Target, a bacterial DUF1871 domain-containing protein: MANVEAVQAILRRWDPMDLAPGEFAPADEYDSYAPQIVSLVAQGCSVEQIFDHLQRLRSGMVCMRENPKHDKEIAGEIIATLRGDLGMDFNPSVSQ

Starting nanobody, numbered sequentially along its chain: EVQLVESGGGLVQAGGSLRLSCVASGITIKNNPMAWYRQPPGNERDWVATIMSSSTYYADSVKGRFTVSRDNAKNTLYLQMNSLEPEDTATYYCWDSLNFIWGQGTLVTVSS

All structures and outcomes here are computed, not measured, with each effect judged by comparing predicted interfaces.

## Round 1

Ser54 to Asp, Ser55 to Val and Phe100 to Trp in the nanobody are together predicted to be severely damaging. In the parent (the best design so far, here the starting one), Ser54 of CDR2 grazes the target's Pro26 and Glu29, and Ser55 hydrogen-bonds to Glu29. Phe100 of CDR3 rests against target His53, Arg56 and Leu57. The variant has no reliable pose, so no single substitution can be blamed, though it brings a negative charge near an acidic loop and removes a bonding hydroxyl.

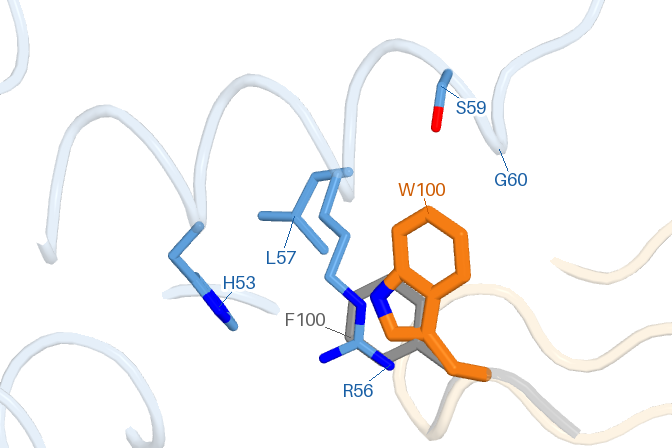
Phe100 to Trp, overlaid on the parent's pose near target His53, Arg56 and Leu57, with the old side chain gray, the new one orange and target residues blue. Dashes in these pictures mark polar contacts in a single prediction; the text counts only contacts that most of the models share.

## Round 2

Ser97 to Glu, in CDR3, is predicted to be tolerated, with no appreciable change. Glutamate keeps serine's hydrogen bond to target Tyr33 and reaches on to Gly60 and Met61. The cost of partly burying a charge may cancel this extra packing. The parent stays.

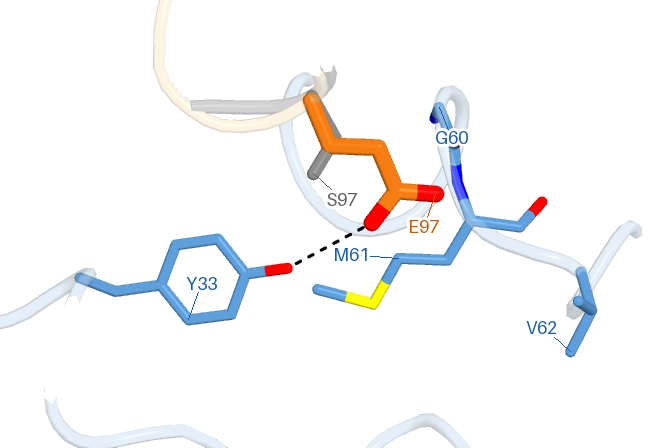
Ser97 to Glu, with target Tyr33, Gly60 and Met61.

## Round 3

The prediction for Phe100 to Tyr is damaging, and the substitution is dropped. Phenylalanine lies against target His53, Arg56 and Leu57, whereas the tyrosine variant cannot be placed with confidence. An added hydroxyl may suit this site less well than a nonpolar ring edge.

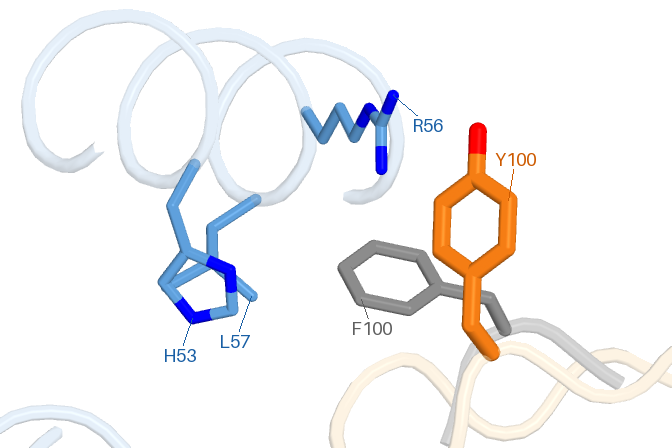
Phe100 to Tyr, with target His53, Arg56 and Leu57.

## Round 4

Ser54 to Tyr is predicted to be damaging. Serine only brushes target Pro26 and Glu29, and with tyrosine the pose becomes uncertain, so the contacts offer no explanation. The parent is unchanged.

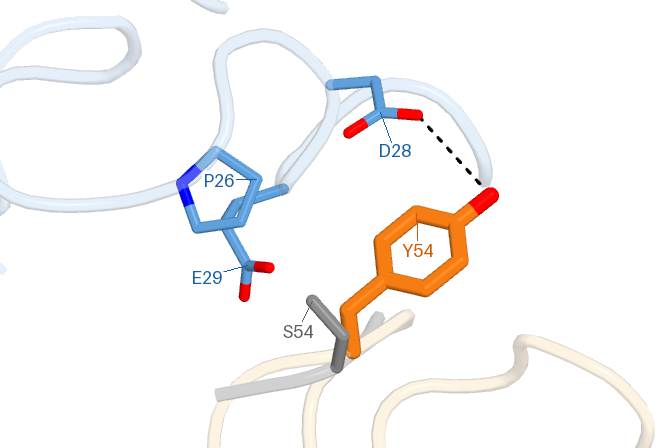
Ser54 to Tyr, with target Pro26, Asp28 and Glu29.

## Round 5

Ser97 to Gln is predicted to be advantageous and gives the new parent. Glutamine preserves the hydrogen bond to target Tyr33, packs against Tyr33 and Gly60, and bonds to the backbone of Leu57. Binder Leu98 also gains contact with target Gln36, while binder Trp95 loses its bond to the Gly60 backbone and Phe100 leaves His53.

The comparison with glutamate is instructive. The two have similar reach, but only the neutral amide can donate a hydrogen bond to a backbone carbonyl, which probably explains the difference.

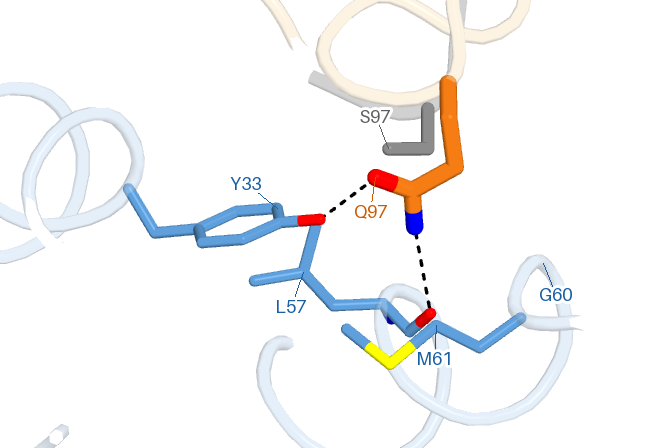
Ser97 to Gln, with target Tyr33, Leu57 and Gly60.

## Round 6

Ser54 to His comes out as advantageous in the prediction and is carried forward. Where serine made only glancing contact, histidine packs against target Pro26 and hydrogen-bonds to Asp28, and its backbone bonds to Glu29. Neighboring binder Ser53 gains a bond to the Asp28 backbone. The benefit seems to come from CDR2 offering more hydrogen bonds to this acidic loop.

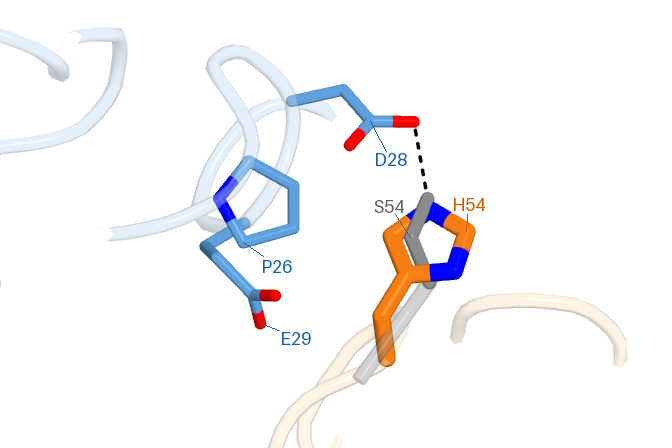
Ser54 to His, with target Pro26, Asp28 and Glu29.

## Round 7

Combining Ser55 to Lys, Tyr57 to Phe and Phe100 to Ile is predicted to be damaging, and none is kept. Lys55 lies along target Leu19, Ala25 and Glu29, keeping the backbone bond to Glu29 but losing serine's side-chain bond. Phe57 touches target Met17 and Leu19 as tyrosine did. Ile100 holds on to target Arg56 but not Leu57, and binder Asn99 loses a hydrogen bond to Gln36. A looser CDR3 is a plausible cause, but the effects cannot be separated.

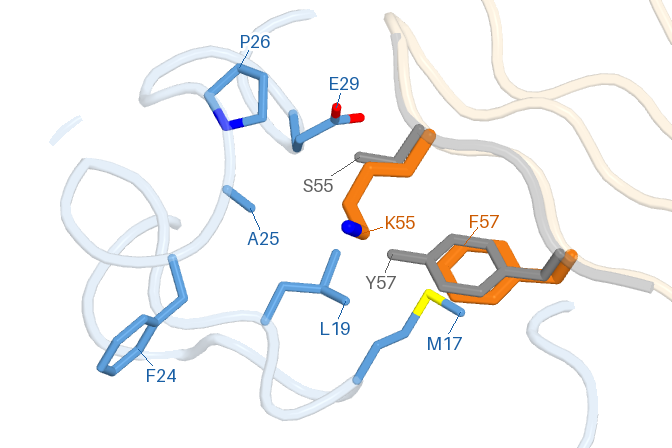
Ser55 to Lys and Tyr57 to Phe, with target Met17, Leu19, Ala25 and Glu29.

## Round 8

His54 to Met, Leu98 to Gln and Phe100 to Gln are predicted to be highly damaging as a set, so the parent stands. No dependable pose emerges. Methionine cannot replace histidine's bond to target Asp28. The glutamines put polar groups where Leu98 covered target Ser32, Tyr33 and Gln36 and where Phe100 covered Arg56 and Leu57. Any of these could contribute.

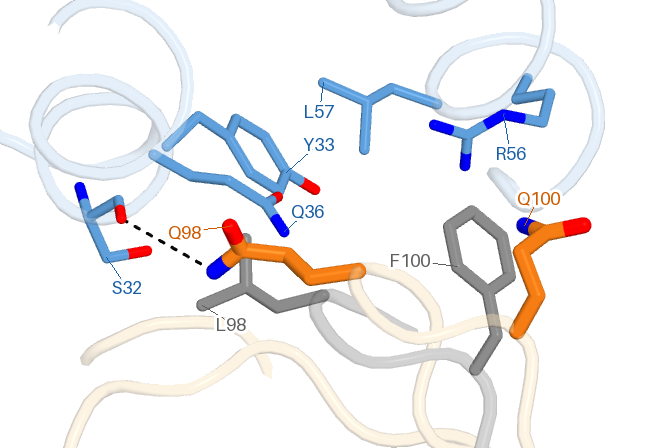
Leu98 to Gln and Phe100 to Gln, with target Ser32, Tyr33, Gln36, Arg56 and Leu57.

## Round 9

With Ser53 to Phe, Ser55 to Pro and Leu98 to Gln, the predicted effect is severely damaging, and all are discarded. The model finds no convincing placement. In the parent, both serines hydrogen-bond to the target's Asp28–Glu29 stretch. Phenylalanine has no hydroxyl, proline has no backbone NH to donate, and glutamine makes the contact with target Tyr33 more polar. Their shares in the loss are unknown.

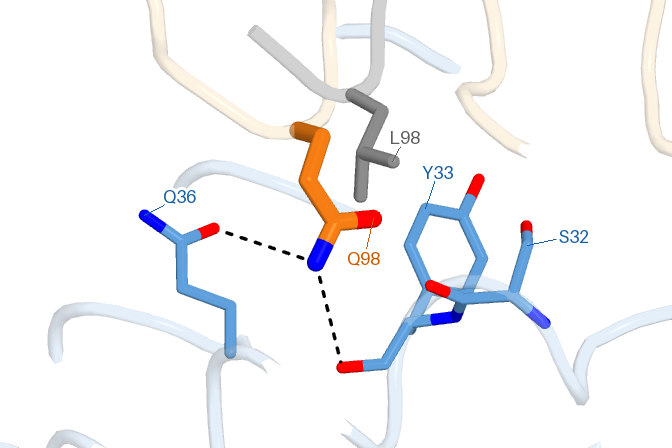
Leu98 to Gln, with target Ser32, Tyr33 and Gln36.

## Round 10

His54 to Ser, Ser55 to Ala and Thr56 to Ala are jointly predicted to be advantageous, and this variant becomes the parent. The restored Ser54 makes the same contacts with target Pro26, Asp28 and Glu29 as histidine, so these do not require a ring. Ala55 gives up the side-chain bond to Glu29, keeps the backbone one and packs against Pro26. Position 56 has no lasting target contact before or after.

Binder Ser53 now packs against Asp28, and binder Tyr57 gains a bond to Glu29 while leaving Met17. Smaller side chains may let CDR2 settle closer to the target loop, though no one substitution can take the credit.

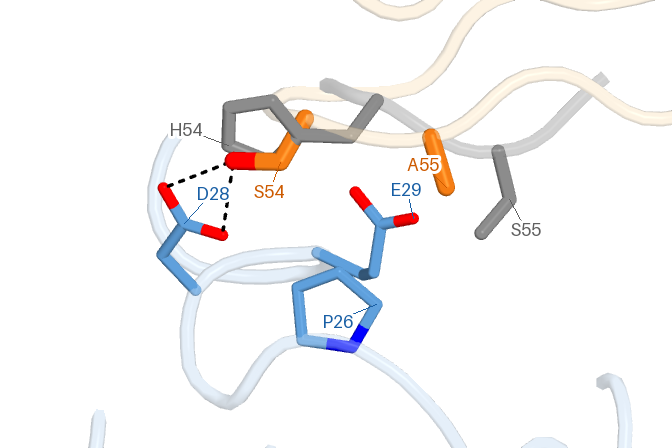
His54 to Ser and Ser55 to Ala, with target Pro26, Asp28 and Glu29.

## Round 11

On this parent, Phe100 to Tyr is predicted to be strongly damaging and is not adopted. Phenylalanine packs against target Arg56, Leu57 and Gly60. Tyrosine keeps only Arg56, adding a hydrogen bond to its backbone. Binder Leu98 gains a backbone bond to target Gln36, but the bonds from binder Tyr57 to Glu29 and Asn99 to Gln36 disappear. Satisfying the hydroxyl appears to pull the ring from its seat, at a cost the new bonds do not repay.

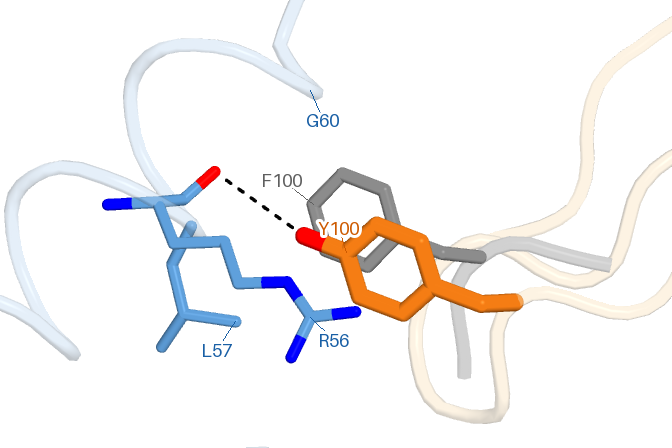
Phe100 to Tyr, with target Arg56, Leu57 and Gly60.

## Round 12

A severely damaging effect is predicted for Pro33 to Leu, in CDR1, so proline stays. It packs against the target's Tyr33, and the leucine variant has no trustworthy pose. Proline's compact shape or its restraint of the loop may be what matters.

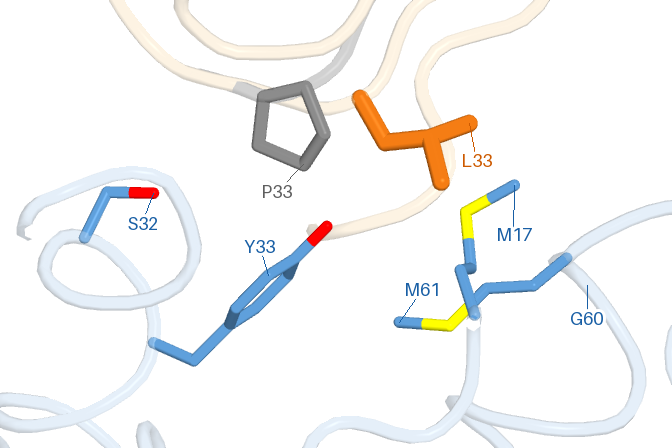
Binder Pro33 to Leu, with target Ser32, Tyr33 and Met61.

## Round 13

Leu98 to Phe is predicted to be very damaging, leaving the parent in place. Leucine touches both target Tyr33 and Gln36, while phenylalanine touches only Tyr33. Binder Gln97 also stops packing against Tyr33, and Asn99 loses its bond to Gln36. The larger, flat ring probably disturbs its CDR3 neighbors, so hydrophobicity alone seems insufficient here.

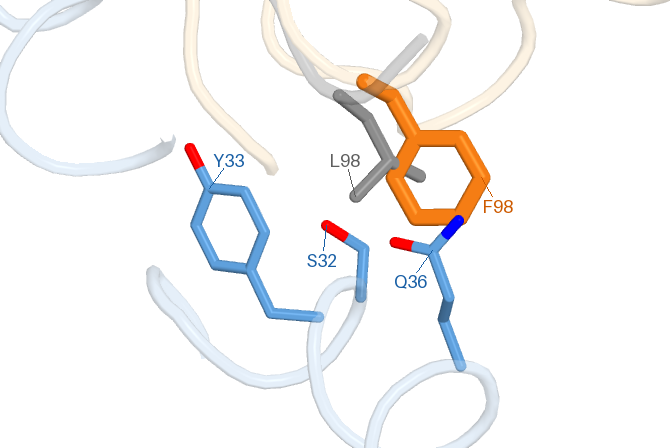
Leu98 to Phe, with target Ser32, Tyr33 and Gln36.

## Round 14

Asn31 to Asp, Leu98 to Asn and Phe100 to Tyr are together predicted to be heavily damaging and are set aside. The pose is unresolved. In the parent, Asn31 of CDR1 bonds through its backbone to target Ser32, while Leu98 and Phe100 supply nonpolar packing. Tyr100 was damaging alone and could account for the result, so little is learned about the other two.

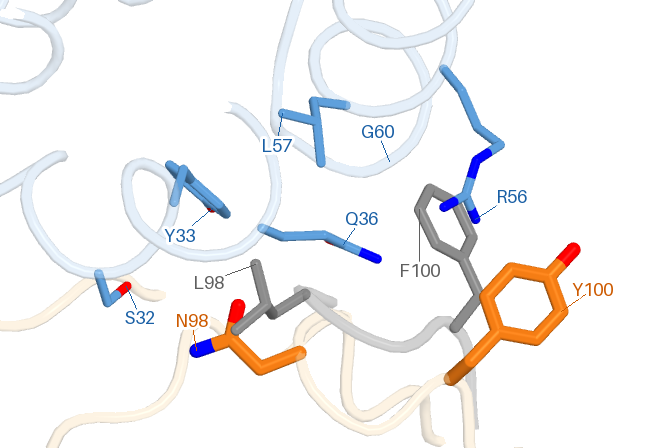
Phe100 to Tyr and Leu98 to Asn, with target Tyr33, Gln36, Arg56, Leu57 and Gly60.

## Round 15

For Pro33 to Thr, Met52 to Phe and Asn99 to Gly, the prediction is severely damaging, and the parent is retained. The variant lacks a credible pose. It loses the proline against target Tyr33, puts a rigid ring where flexible Met52 fitted among Met17, Glu29 and Tyr30, and removes the side chain bonded to Gln36. Which change matters most is unclear.

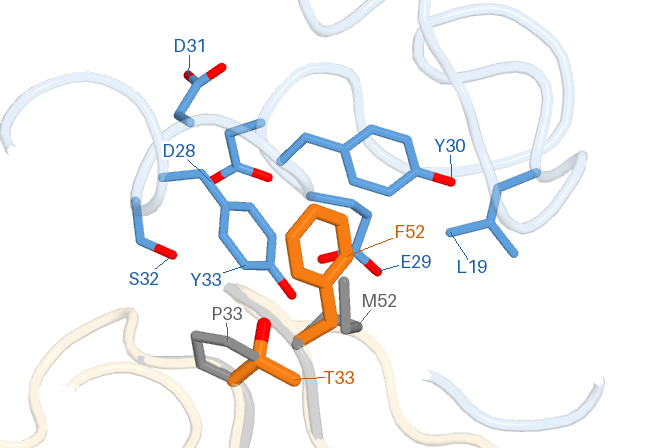
Met52 to Phe and Pro33 to Thr, overlaid on the parent's pose near target Glu29, Tyr30 and Tyr33.

## Round 16

Asn32 to Val, in CDR1, is predicted to be damaging and is not kept. Asparagine only skims target Ser32, valine makes no persistent contact, and binder Met52 gains packing against target Tyr33. These small shifts do not explain the outcome, though asparagine may help shape its own loop.

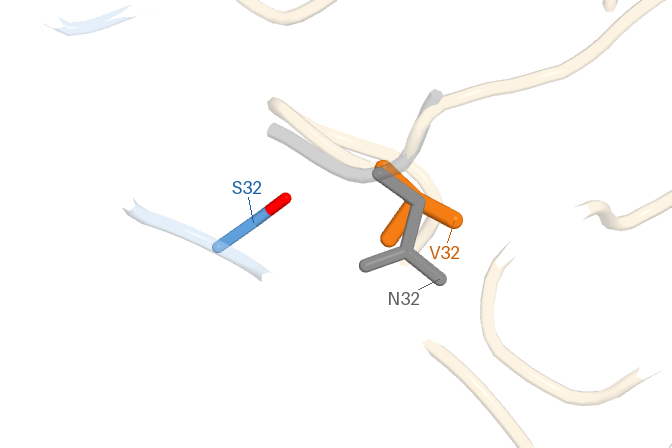
Binder Asn32 to Val, with target Ser32.

## Round 17

Ser53 to Asp is predicted to be sharply damaging, so serine remains. Aspartate still packs against target Asp28 and Glu29 but loses serine's hydrogen bonds to them and brings a negative charge close to Asp28. Repulsion and the lost bonds likely outweigh its new bond to target Ser32 and a new contact between binder Gln97 and target Met61.

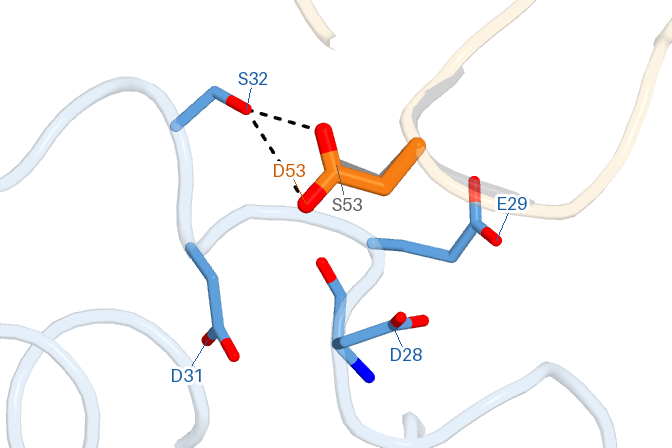
Ser53 to Asp, with target Asp28, Glu29 and Ser32.

## Round 18

The model predicts Ala55 to Thr to be damaging, and the parent holds. Threonine hydrogen-bonds to target Glu29 but lacks alanine's packing against Pro26 and its backbone bond to Glu29. Binder Ser54 gains a bond to Glu29 while letting go of Pro26 and Asp28, and Ser53 loses its bond to the Asp28 backbone. The branched side chain seems to shift the whole turn.

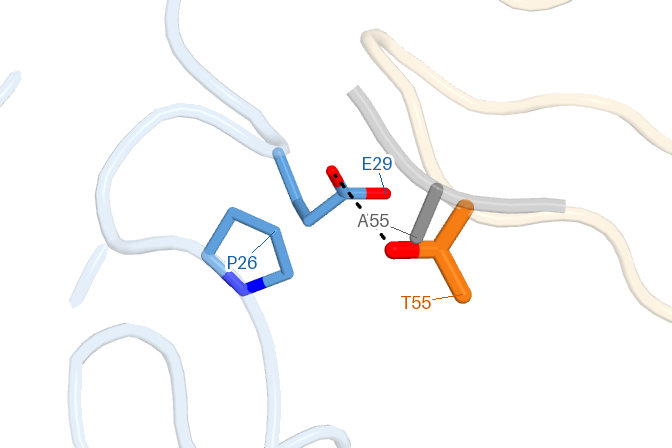
Ala55 to Thr, with target Pro26 and Glu29.

## Round 19

Ser54 to His, Gln97 to Val and Phe100 to Ala are predicted to be severely damaging in combination and are not carried forward. No firm pose is found. Valine cannot make glutamine's bonds to target Tyr33 and Leu57, and alanine removes the ring lying against Arg56, Leu57 and Gly60. Since His54 was advantageous earlier, the CDR3 changes are the likelier cause.

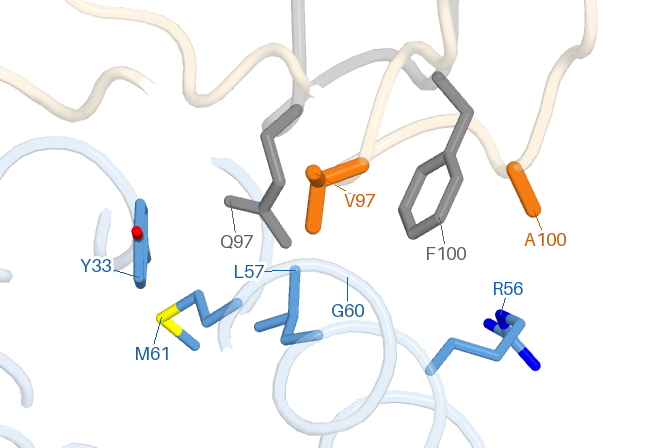
Gln97 to Val and Phe100 to Ala, with target Tyr33, Arg56, Leu57 and Gly60.

## Final design

The best design comes from round 10 and differs from the start by Ser55 to Ala, Thr56 to Ala and Ser97 to Gln. It is predicted to be a large improvement, with moderate confidence in the modelled interface.

Final sequence: EVQLVESGGGLVQAGGSLRLSCVASGITIKNNPMAWYRQPPGNERDWVATIMSSAAYYADSVKGRFTVSRDNAKNTLYLQMNSLEPEDTATYYCWDQLNFIWGQGTLVTVSS

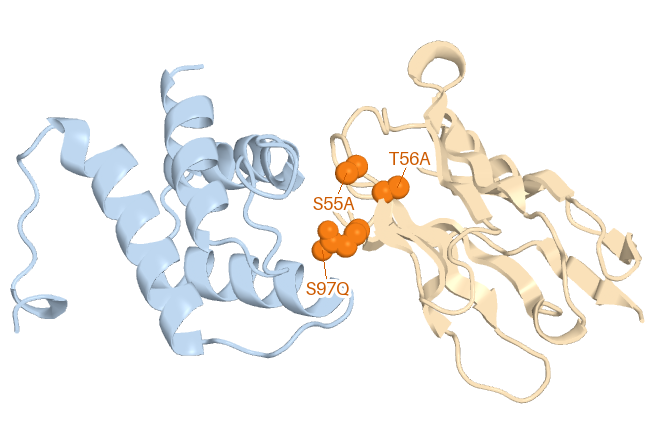
The final complex, with the target pale blue, the binder pale orange and side chains that differ from the start as orange spheres.

## What the target wants

At the target's acidic Pro26–Glu29 loop, the predictions favor a compact, uncharged CDR2 turn. Binder Ser53, Ser54 and Ala55 bond to Asp28 and Glu29 through hydroxyls and backbone, and histidine also suits position 54. Beside them, binder Met52 packs among target Met17, Glu29 and Tyr30, and Tyr57 touches Leu19 and bonds to Glu29. Framework Trp47 rests against target Val62, though it is never varied.

Along the target's helices, the predictions favor a long, neutral amide at binder position 97, bridging Tyr33 and the Leu57 backbone. They also favor Pro33 against target Tyr33, Leu98 against Tyr33 and Gln36, and the nonpolar ring of Phe100 against Arg56, Leu57 and Gly60. Binder Asn99 adds a bond to Gln36 that several damaging variants lose.

The substitutions predicted to be damaging on their own, and so best avoided, are Asp at binder position 53, Tyr at 54 or 100, Thr at 55, Phe at 98, Leu at 33 and Val at 32. Across these rounds, a new hydrogen bond does not pay in the predictions when it displaces the packing and bonds around it.